# Designing an antibody Fv against a PTS EIIA type-4 domain-containing protein

The target is a PTS EIIA type-4 domain-containing protein from Gemmatimonadota: MTHLKGVVVAHAGLAAAMIAAAEQIAGSDSGLVAVSNVDCDRGTLEEKITVAVGDASAIVFIDMPSGSCLVAAMRRLGERQGVRVVTGVNLAMLVEFIFHRDGEPDEVAEHIAAVGARAVAAR

Starting Fv, numbered sequentially along each chain: VH: QVQLVETGGGLVQPGGSLRLSCEASEIIISSYAMTWVRQAPGKGLEWVSLIWRRGKTQLSDSLKGRFTVSRDNSKNTMNLEMNSLRAGDTAVYYCARNAKISPYGMDVWGQGTTVTVSS VL: AIQLTQSPSSLSASVGDRVTITCQATHDVRNMLNWYQQKPGKAPKLLIYDSTILQTGVPSRFSGSGFGTTFTFTISSLQPEDIATYFCHQYIGSSRIFGPGTKVEIK

Computed backbone of the complex, before any changes:
Amino acid sequence: MTHLKGVVVAHAGLAAAMIAAAEQIAGSDSGLVAVSNVDCDRGTLEEKITVAVGDASAIVFIDMPSGSCLVAAMRRLGERQGVRVVTGVNLAMLVEFIFHRDGEPDEVAEHIAAVGARAVAAR
Amino acid sequence: QVQLVETGGGLVQPGGSLRLSCEASEIIISSYAMTWVRQAPGKGLEWVSLIWRRGKTQLSDSLKGRFTVSRDNSKNTMNLEMNSLRAGDTAVYYCARNAKISPYGMDVWGQGTTVTVSS
Amino acid sequence: AIQLTQSPSSLSASVGDRVTITCQATHDVRNMLNWYQQKPGKAPKLLIYDSTILQTGVPSRFSGSGFGTTFTFTISSLQPEDIATYFCHQYIGSSRIFGPGTKVEIK
Repeated sequence: MTHLKGVVVAHAGLAAAMIAAAEQIAGSDSGLVAVSNVDCDRGTLEEKITVAVGDASAIVFIDMPSGSCLVAAMRRLGERQGVRVVTGVNLAMLVEFIFHRDGEPDEVAEHIAAVGARAVAAR
Repeated sequence: QVQLVETGGGLVQPGGSLRLSCEASEIIISSYAMTWVRQAPGKGLEWVSLIWRRGKTQLSDSLKGRFTVSRDNSKNTMNLEMNSLRAGDTAVYYCARNAKISPYGMDVWGQGTTVTVSS
Repeated sequence: AIQLTQSPSSLSASVGDRVTITCQATHDVRNMLNWYQQKPGKAPKLLIYDSTILQTGVPSRFSGSGFGTTFTFTISSLQPEDIATYFCHQYIGSSRIFGPGTKVEIK
């Protein structure tokens, strides 16, 4: 069975740091790949995201709900079957992804978005 | 009101075949993952199969090769084709809709259709 | 393969009693566990998903807790319409296993 790939697209070193944290929490391989926007124009960022996804079924996580990372992802992958984009990534989403890689992108993306939203609360 | 109605159950001899159908109303079935669950008389629930929104399927390991799940979007139905039936396949078969935000939670169920496999 | 057990297998209680059912998994399933109610002669109904979250329209007397291998389902004040069998169901990875069920009756 083919497992989902996760691509985390974010500013600076954030993607790699979040993946490291998620792997520590899960205690396992994650299926997550980091893409940074550092020193990228839009074309370069689009190419990095496309290469990272490859031919896989995937969830692409974006750090912000708008901006260049989202625009780049949507231009290349917005119409691609088997790929879904989830914005506003947080650590809860990545941990949940690790345990849902056997699902399909459409179902997993909607579930993960709900998990991420539920993790946000003022205490 | 969202409803799921199973049909196609009945009495069948061992080795025989049946096709179950699940017709949905008030929803477009292809917008959801859908599941078959069965329950033998006096027993617990057993997951049978899943079909995802884009049509990929997963079957219980013990049923692979004998059962096939499919969807007919024009009729708004999910189907379960059962071959090489055995006495152990005797059960009530339920179809269920998987929720979108908890896609492994089955939030709408049909009333079930009974399959009896006996000589 | 992950196996689930439920305890007790059956119970009888009075209206208004607090009822507690335990589900045990042989492997860590995190919060990936749901609870279903099945009334006699009826299809199952989802009550709680992801261990603790109440499904829309389900009365607040039902609750769930747990993470990892041990999960608890509680009815805070048993009502006559709660006569049913209650099943836990785990879904980690590609596994889809129901517990054996707990039958709840009114004394």

Every structure and binding effect here is computed, not measured.

## 1. VH Trp52→Leu

Trp52, in CDR-H2, rests against target Glu104 and Glu107. Is the Leu mutant predicted to bind less or more avidly than the starting design?

Result: Far less avidly. No reliable pose emerges. Leucine probably cannot replace the broad aromatic face lying against these glutamates.

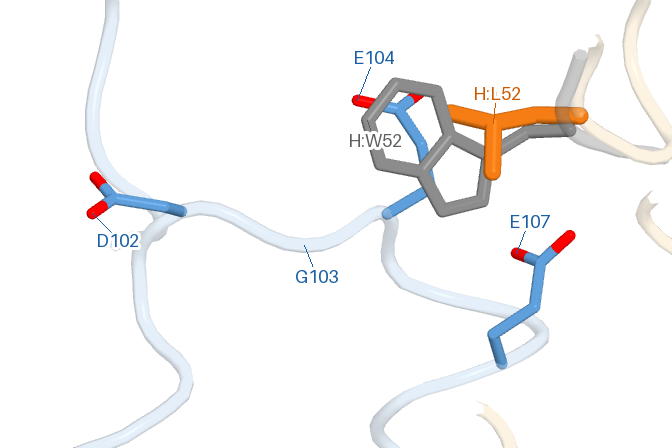
VH Trp52→Leu near target Glu104 and Glu107, with the old side chain gray, the new one orange and target residues blue. The close-ups each come from a single predicted structure, whose polar contacts are dashed; the text goes by what most predictions agree on, which may be fewer bonds.

## 2. VH Arg54→Tyr and VL Tyr49→Leu

Arg54 (CDR-H2) forms a salt bridge with target Asp106 and a hydrogen bond with Gln81. Framework Tyr49 grazes target Arg118. How does this pair look for predicted binding?

Result: Very poor, and the binder cannot be placed with confidence. Losing the salt bridge is a plausible cause, though either change could contribute.

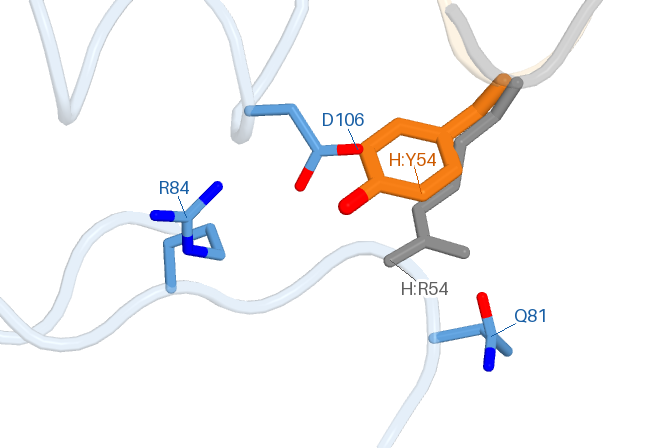
VH Arg54→Tyr with target Gln81, Arg84 and Asp106.

## 3. VH Arg53→Glu and VL Ser94→Gly

Arg53 (CDR-H2) pairs with target Glu107 and Glu110 and hydrogen-bonds to the Asp106 backbone. The backbone of Ser94 (CDR-L3) bonds to target Asp102. Is the computed effect on affinity positive, negative or null?

Result: Negative. The binder docks differently, with Glu53 pairing with target Lys5 near Asp55, and Gly94 making no lasting contact. The original acidic patch likely repels glutamate, although the reversal is not tested alone.

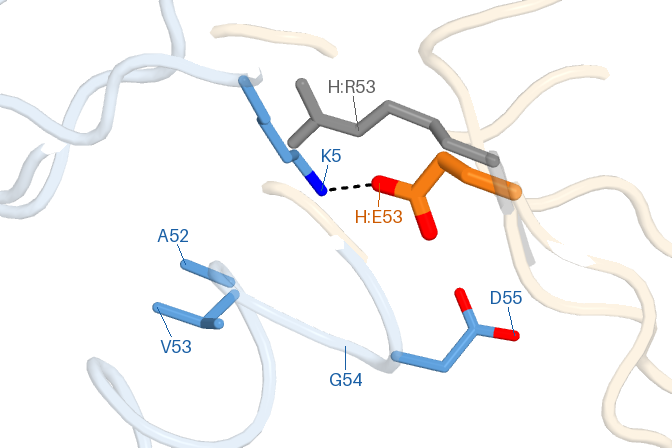
VH Arg53→Glu with target Lys5 and Asp55.

## 4. VH Trp52→Tyr and VH Lys100→Arg

Trp52 lies against target Glu104 and Glu107, while Lys100 (CDR-H3) only brushes target Glu107, Glu110 and His111. Should this mutant bind less or more avidly in the model?

Result: More avidly, and it becomes the current lead. Tyr52 keeps both contacts, consistent with a need for an aromatic ring. Arg100 forms a salt bridge with Glu110, perhaps through its longer reach. The two changes share the credit.

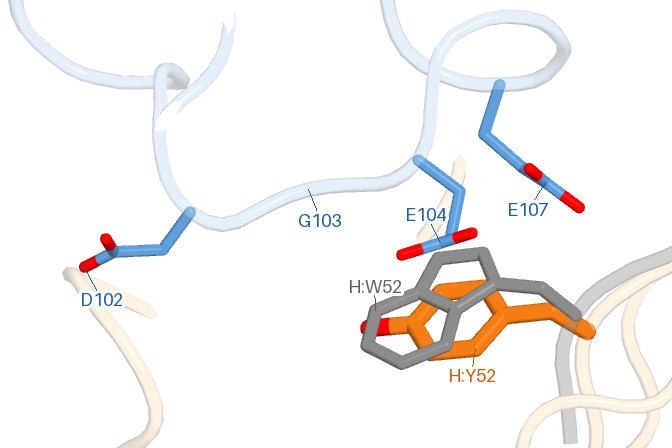
VH Trp52→Tyr with target Glu104 and Glu107.

## 5. VH Ile101→Pro

Ile101 (CDR-H3) touches target Ala114, and its backbone hydrogen-bonds to His111. What is the predicted outlook for proline?

Result: Promising: binding improves, and the change is kept. Pro101 contacts target Glu110 and Ala114 and bonds backbone to backbone with His111. VH Ser102 takes over from Pro103 against His111, adding a hydrogen bond, and VH Tyr104 reaches target His100. Proline may hold the loop in a shape that suits this helical surface.

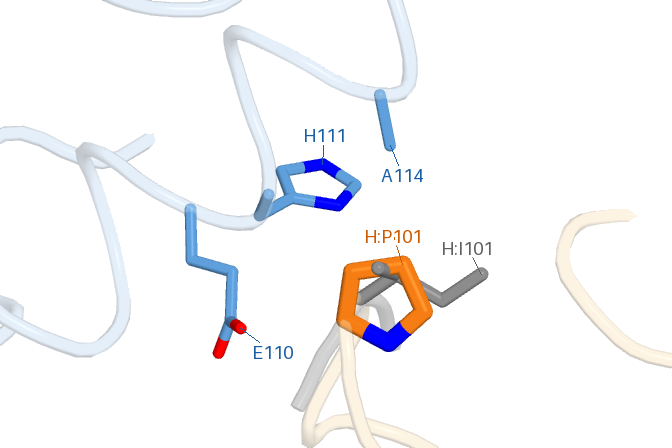
VH Ile101→Pro with target Glu110, His111 and Ala114.

## 6. VL Ser94→Arg

In the current lead, Ser94 hardly meets target Asp102. Does arginine have a positive, negative or null effect on modelled affinity?

Result: Essentially null, so serine stays. Arg94 leans on target Met1 and Asp102 without forming a salt bridge. Contact with these loop residues apparently adds little.

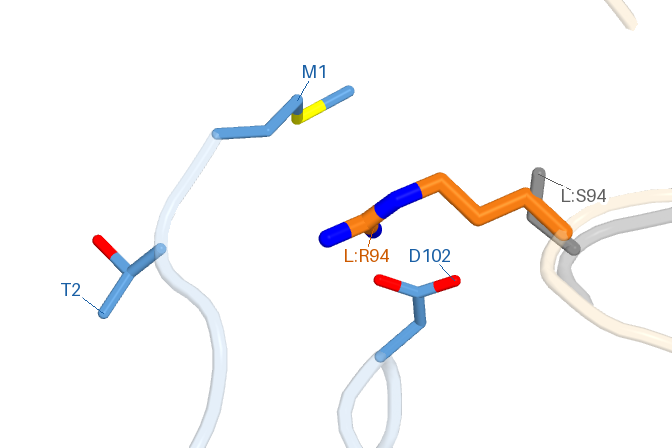
VL Ser94→Arg with target Met1 and Asp102.

## 7. VH Arg100→Ser and VL Ile53→Leu

Arg100 pairs with target Glu110, and Ile53 (CDR-L2) sits against target Arg118. Is this mutant expected to bind less or more avidly than the current lead?

Result: Much less avidly, with no dependable pose. Short, neutral serine cannot form the salt bridge, which seems a likelier cause than the conservative leucine swap, but neither is isolated.

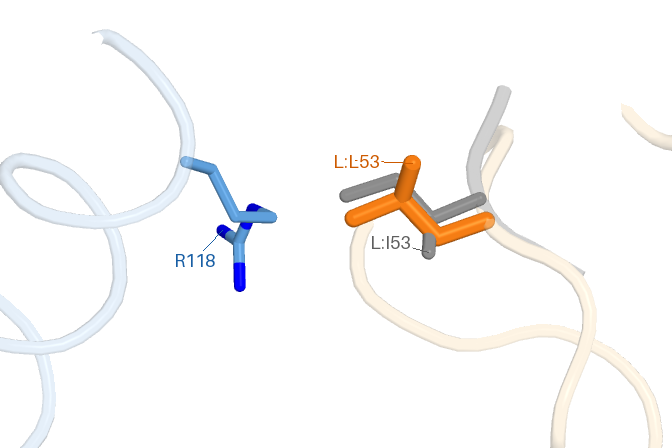
VL Ile53→Leu with target Arg118.

## 8. VH Arg53→Phe and VL Arg30→Lys

Arg53 engages target Asp106, Glu107 and Glu110, while Arg30 (CDR-L1) lies against target Phe99. How do these changes look for computed binding?

Result: Very poor; the model finds no convincing arrangement. Phenylalanine offers neither charge nor side-chain hydrogen bonds. Together with the Glu53 mutant, this suggests the site wants a positive residue, though both mutants carry a second change.

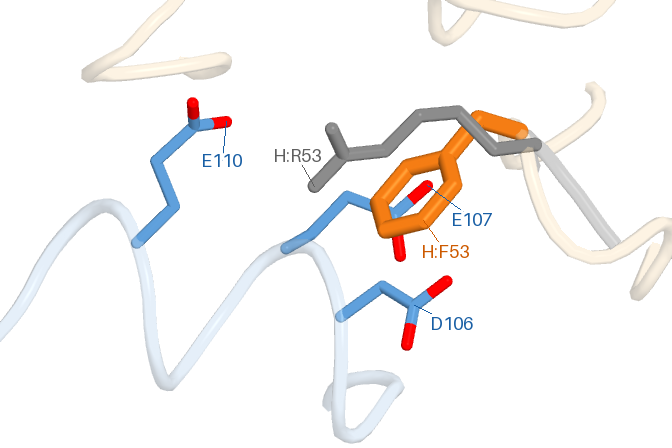
VH Arg53→Phe with target Asp106, Glu107 and Glu110.

## 9. VL Met32→Tyr, VL Gly93→Arg and VL Ser94→Arg

Met32 (CDR-L1) contacts target Phe99 and His100. Gly93 and Ser94 (CDR-L3) only skim target Asp102. Is the predicted effect on affinity positive, negative or null?

Result: Positive, and all three enter the current lead. Tyr32 keeps methionine's contacts and hydrogen-bonds to target Glu96 and His100. Arg93 lies on Phe99 and bonds to the Ile98 backbone, while Arg94 again meets Met1 and Asp102. His100 also gains a hydrogen bond from VH Tyr104 and contact with VL Tyr91. Since Arg94 alone made little difference, the benefit probably comes from Tyr32, Arg93 or both.

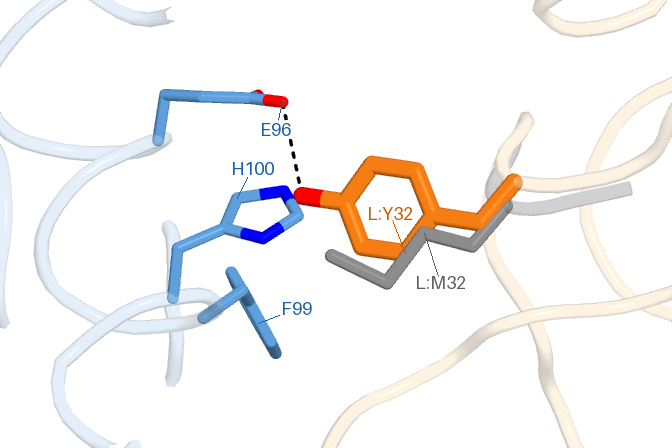
VL Met32→Tyr with target Glu96, Phe99 and His100.

## 10. VL Tyr32→Asp and VL Tyr49→Gln

Tyr32 spans target Glu96, Phe99 and His100, whereas Tyr49 has no persistent contact. Does the model have this mutant binding less or more avidly?

Result: Less avidly. Asp32 still bonds to His100, but loses the ring's packing and puts a negative charge beside Glu96, which likely explains the drop. VL Arg93 trades its bond to target Ile98 for a backbone bond with Phe99. Gln49 stays clear of the target.

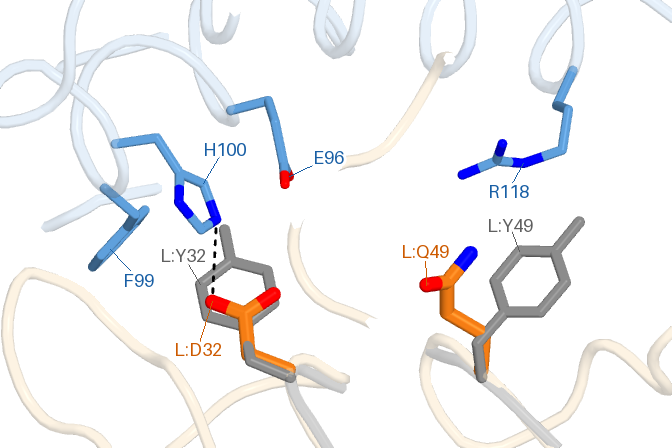
VL Tyr32→Asp and Tyr49→Gln with target Glu96, Phe99, His100 and Arg118.

## 11. VH Arg100→Tyr and VL Gln55→His

Arg100 holds its salt bridge with target Glu110; Gln55 (CDR-L2) makes no regular contact. How does predicted binding fare?

Result: It deteriorates sharply. Tyr100 touches Glu110 but cannot pair with its charge, and His55 remains unengaged. VH Arg53 also loses target Asp106, and VH Pro101 loses Ala114. As with serine, the missing positive charge is the main suspect, though the VL change may matter.

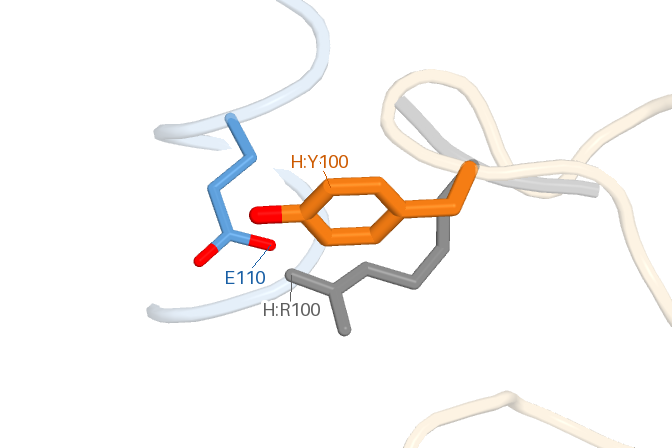
VH Arg100→Tyr with target Glu110.

## 12. VL Ile92→Phe

Ile92 (CDR-L3) has no stable contact with the target. Is phenylalanine's expected effect on affinity positive, negative or null?

Result: About null, and isoleucine stays. Phe92 reaches target Phe99, but VL Arg30, Tyr32 and Arg93 already surround that ring, perhaps leaving little to gain.

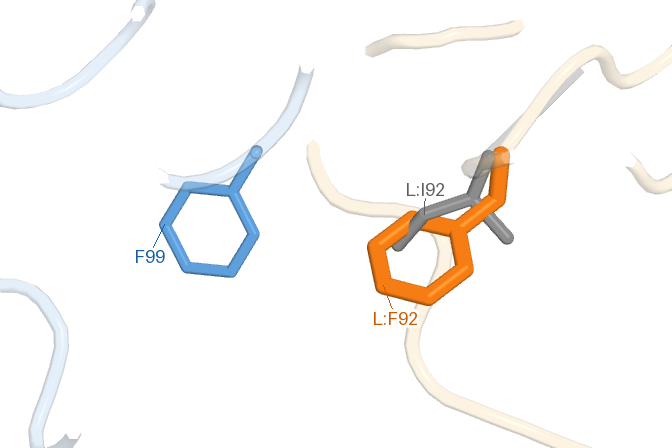
VL Ile92→Phe with target Phe99.

## 13. VL Val29→Ile

Val29 (CDR-L1) does not consistently touch the target. Is the Ile mutant predicted to bind less or more avidly?

Result: About equally avidly, so valine remains. Ile29 makes no lasting contact either, and its extra methylene presumably goes unnoticed at the interface.

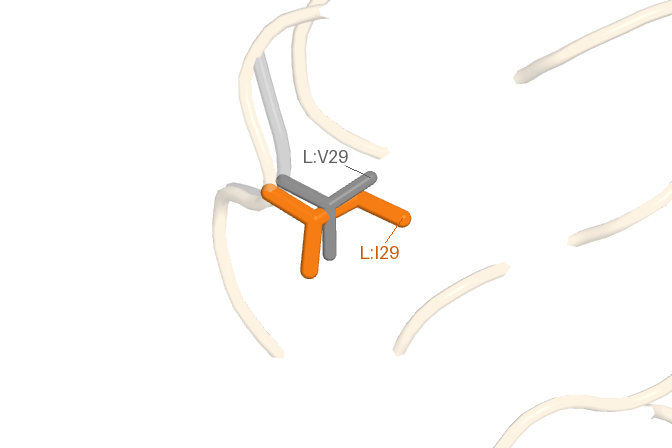
VL Val29→Ile, with no target residue close enough to draw.

## 14. VL Asp50→Arg

Asp50 (CDR-L2) forms a salt bridge with target Arg118. How does reversing its charge look for modelled binding?

Result: Unremarkable, with binding little changed; aspartate stays. Arg50 pairs with target Glu96 instead and touches Val115. VL Tyr32 loses its hydrogen bond to His100, while VL Arg94 gains a backbone bond to Asp102. These exchanges seem to cancel out.

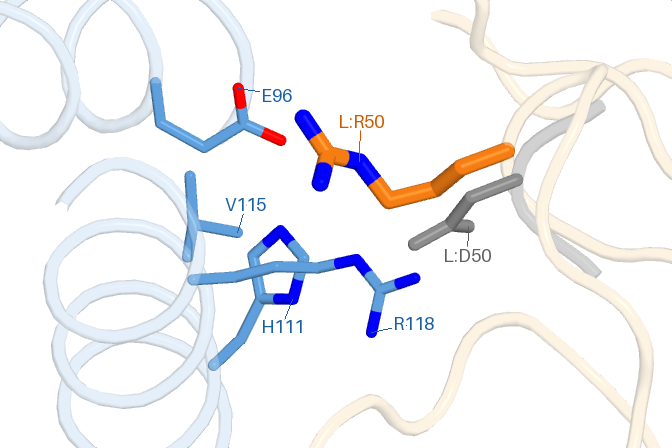
VL Asp50→Arg with target Glu96, Val115 and Arg118.

## 15. VH Pro101→Phe

Pro101 fits against target Glu110 and Ala114 and shares a backbone bond with His111. Is the computed effect on affinity positive, negative or null?

Result: Strongly negative. Phe101 keeps Ala114 and a bond to His111, but loses Glu110. VH Ser102 leaves His111, and VH Tyr104 loses its hydrogen bond to target His100. Regained contacts, VH Ala33 with Glu107 and VH Pro103 with His111, do not compensate. A bulky ring without proline's constraint probably unsettles the loop.

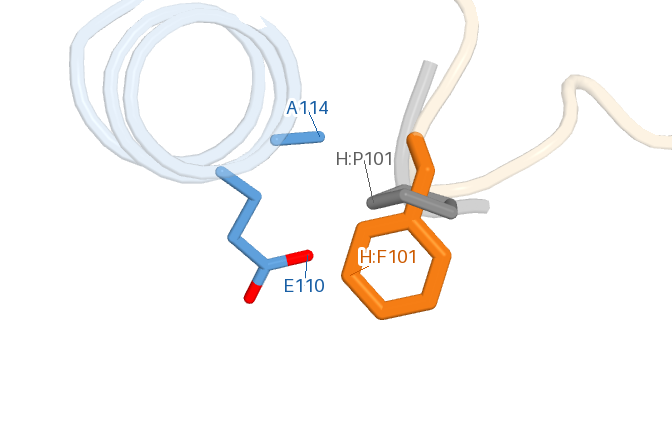
VH Pro101→Phe with target Glu110 and Ala114.

## The final design and what the target wants

The best design is mutant 9, predicted to bind far better than the start, with a confidently modelled interface. It carries VH Trp52→Tyr, Lys100→Arg and Ile101→Pro, plus VL Met32→Tyr, Gly93→Arg and Ser94→Arg.

Final sequence: VH: QVQLVETGGGLVQPGGSLRLSCEASEIIISSYAMTWVRQAPGKGLEWVSLIYRRGKTQLSDSLKGRFTVSRDNSKNTMNLEMNSLRAGDTAVYYCARNARPSPYGMDVWGQGTTVTVSS VL: AIQLTQSPSSLSASVGDRVTITCQATHDVRNYLNWYQQKPGKAPKLLIYDSTILQTGVPSRFSGSGFGTTFTFTISSLQPEDIATYFCHQYIRRSRIFGPGTKVEIK

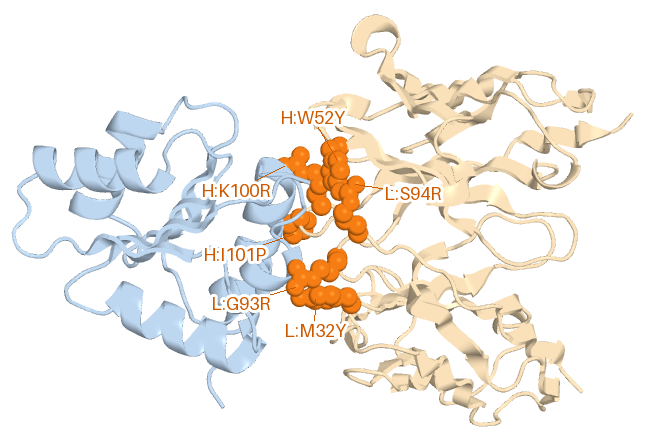
The final complex, with the target pale blue, the binder pale orange and side chains that differ from the start as orange spheres.

The predictions favor positive side chains facing the target's acidic patch of Glu104, Asp106, Glu107 and Glu110. VH Arg53, Arg54, Lys56 and Arg100 supply the salt bridges, beside an aromatic ring at VH 52. Proline is preferred at VH 101, where it appears to position VH Ser102 and Tyr104 against target His111 and His100. Around target Glu96, Phe99 and His100, the favored combination is VL Tyr32 and Arg93, offering both packing and hydrogen bonds.

The predictions argue against leucine at VH 52 and phenylalanine at VH 101. Less directly, since those mutants carry paired changes, they also discourage removing the positive charge at VH 53, 54 or 100, or placing aspartate at VL 32. The single changes at VL 29, 50, 92 and 94 offer little predicted gain, even when they add contacts.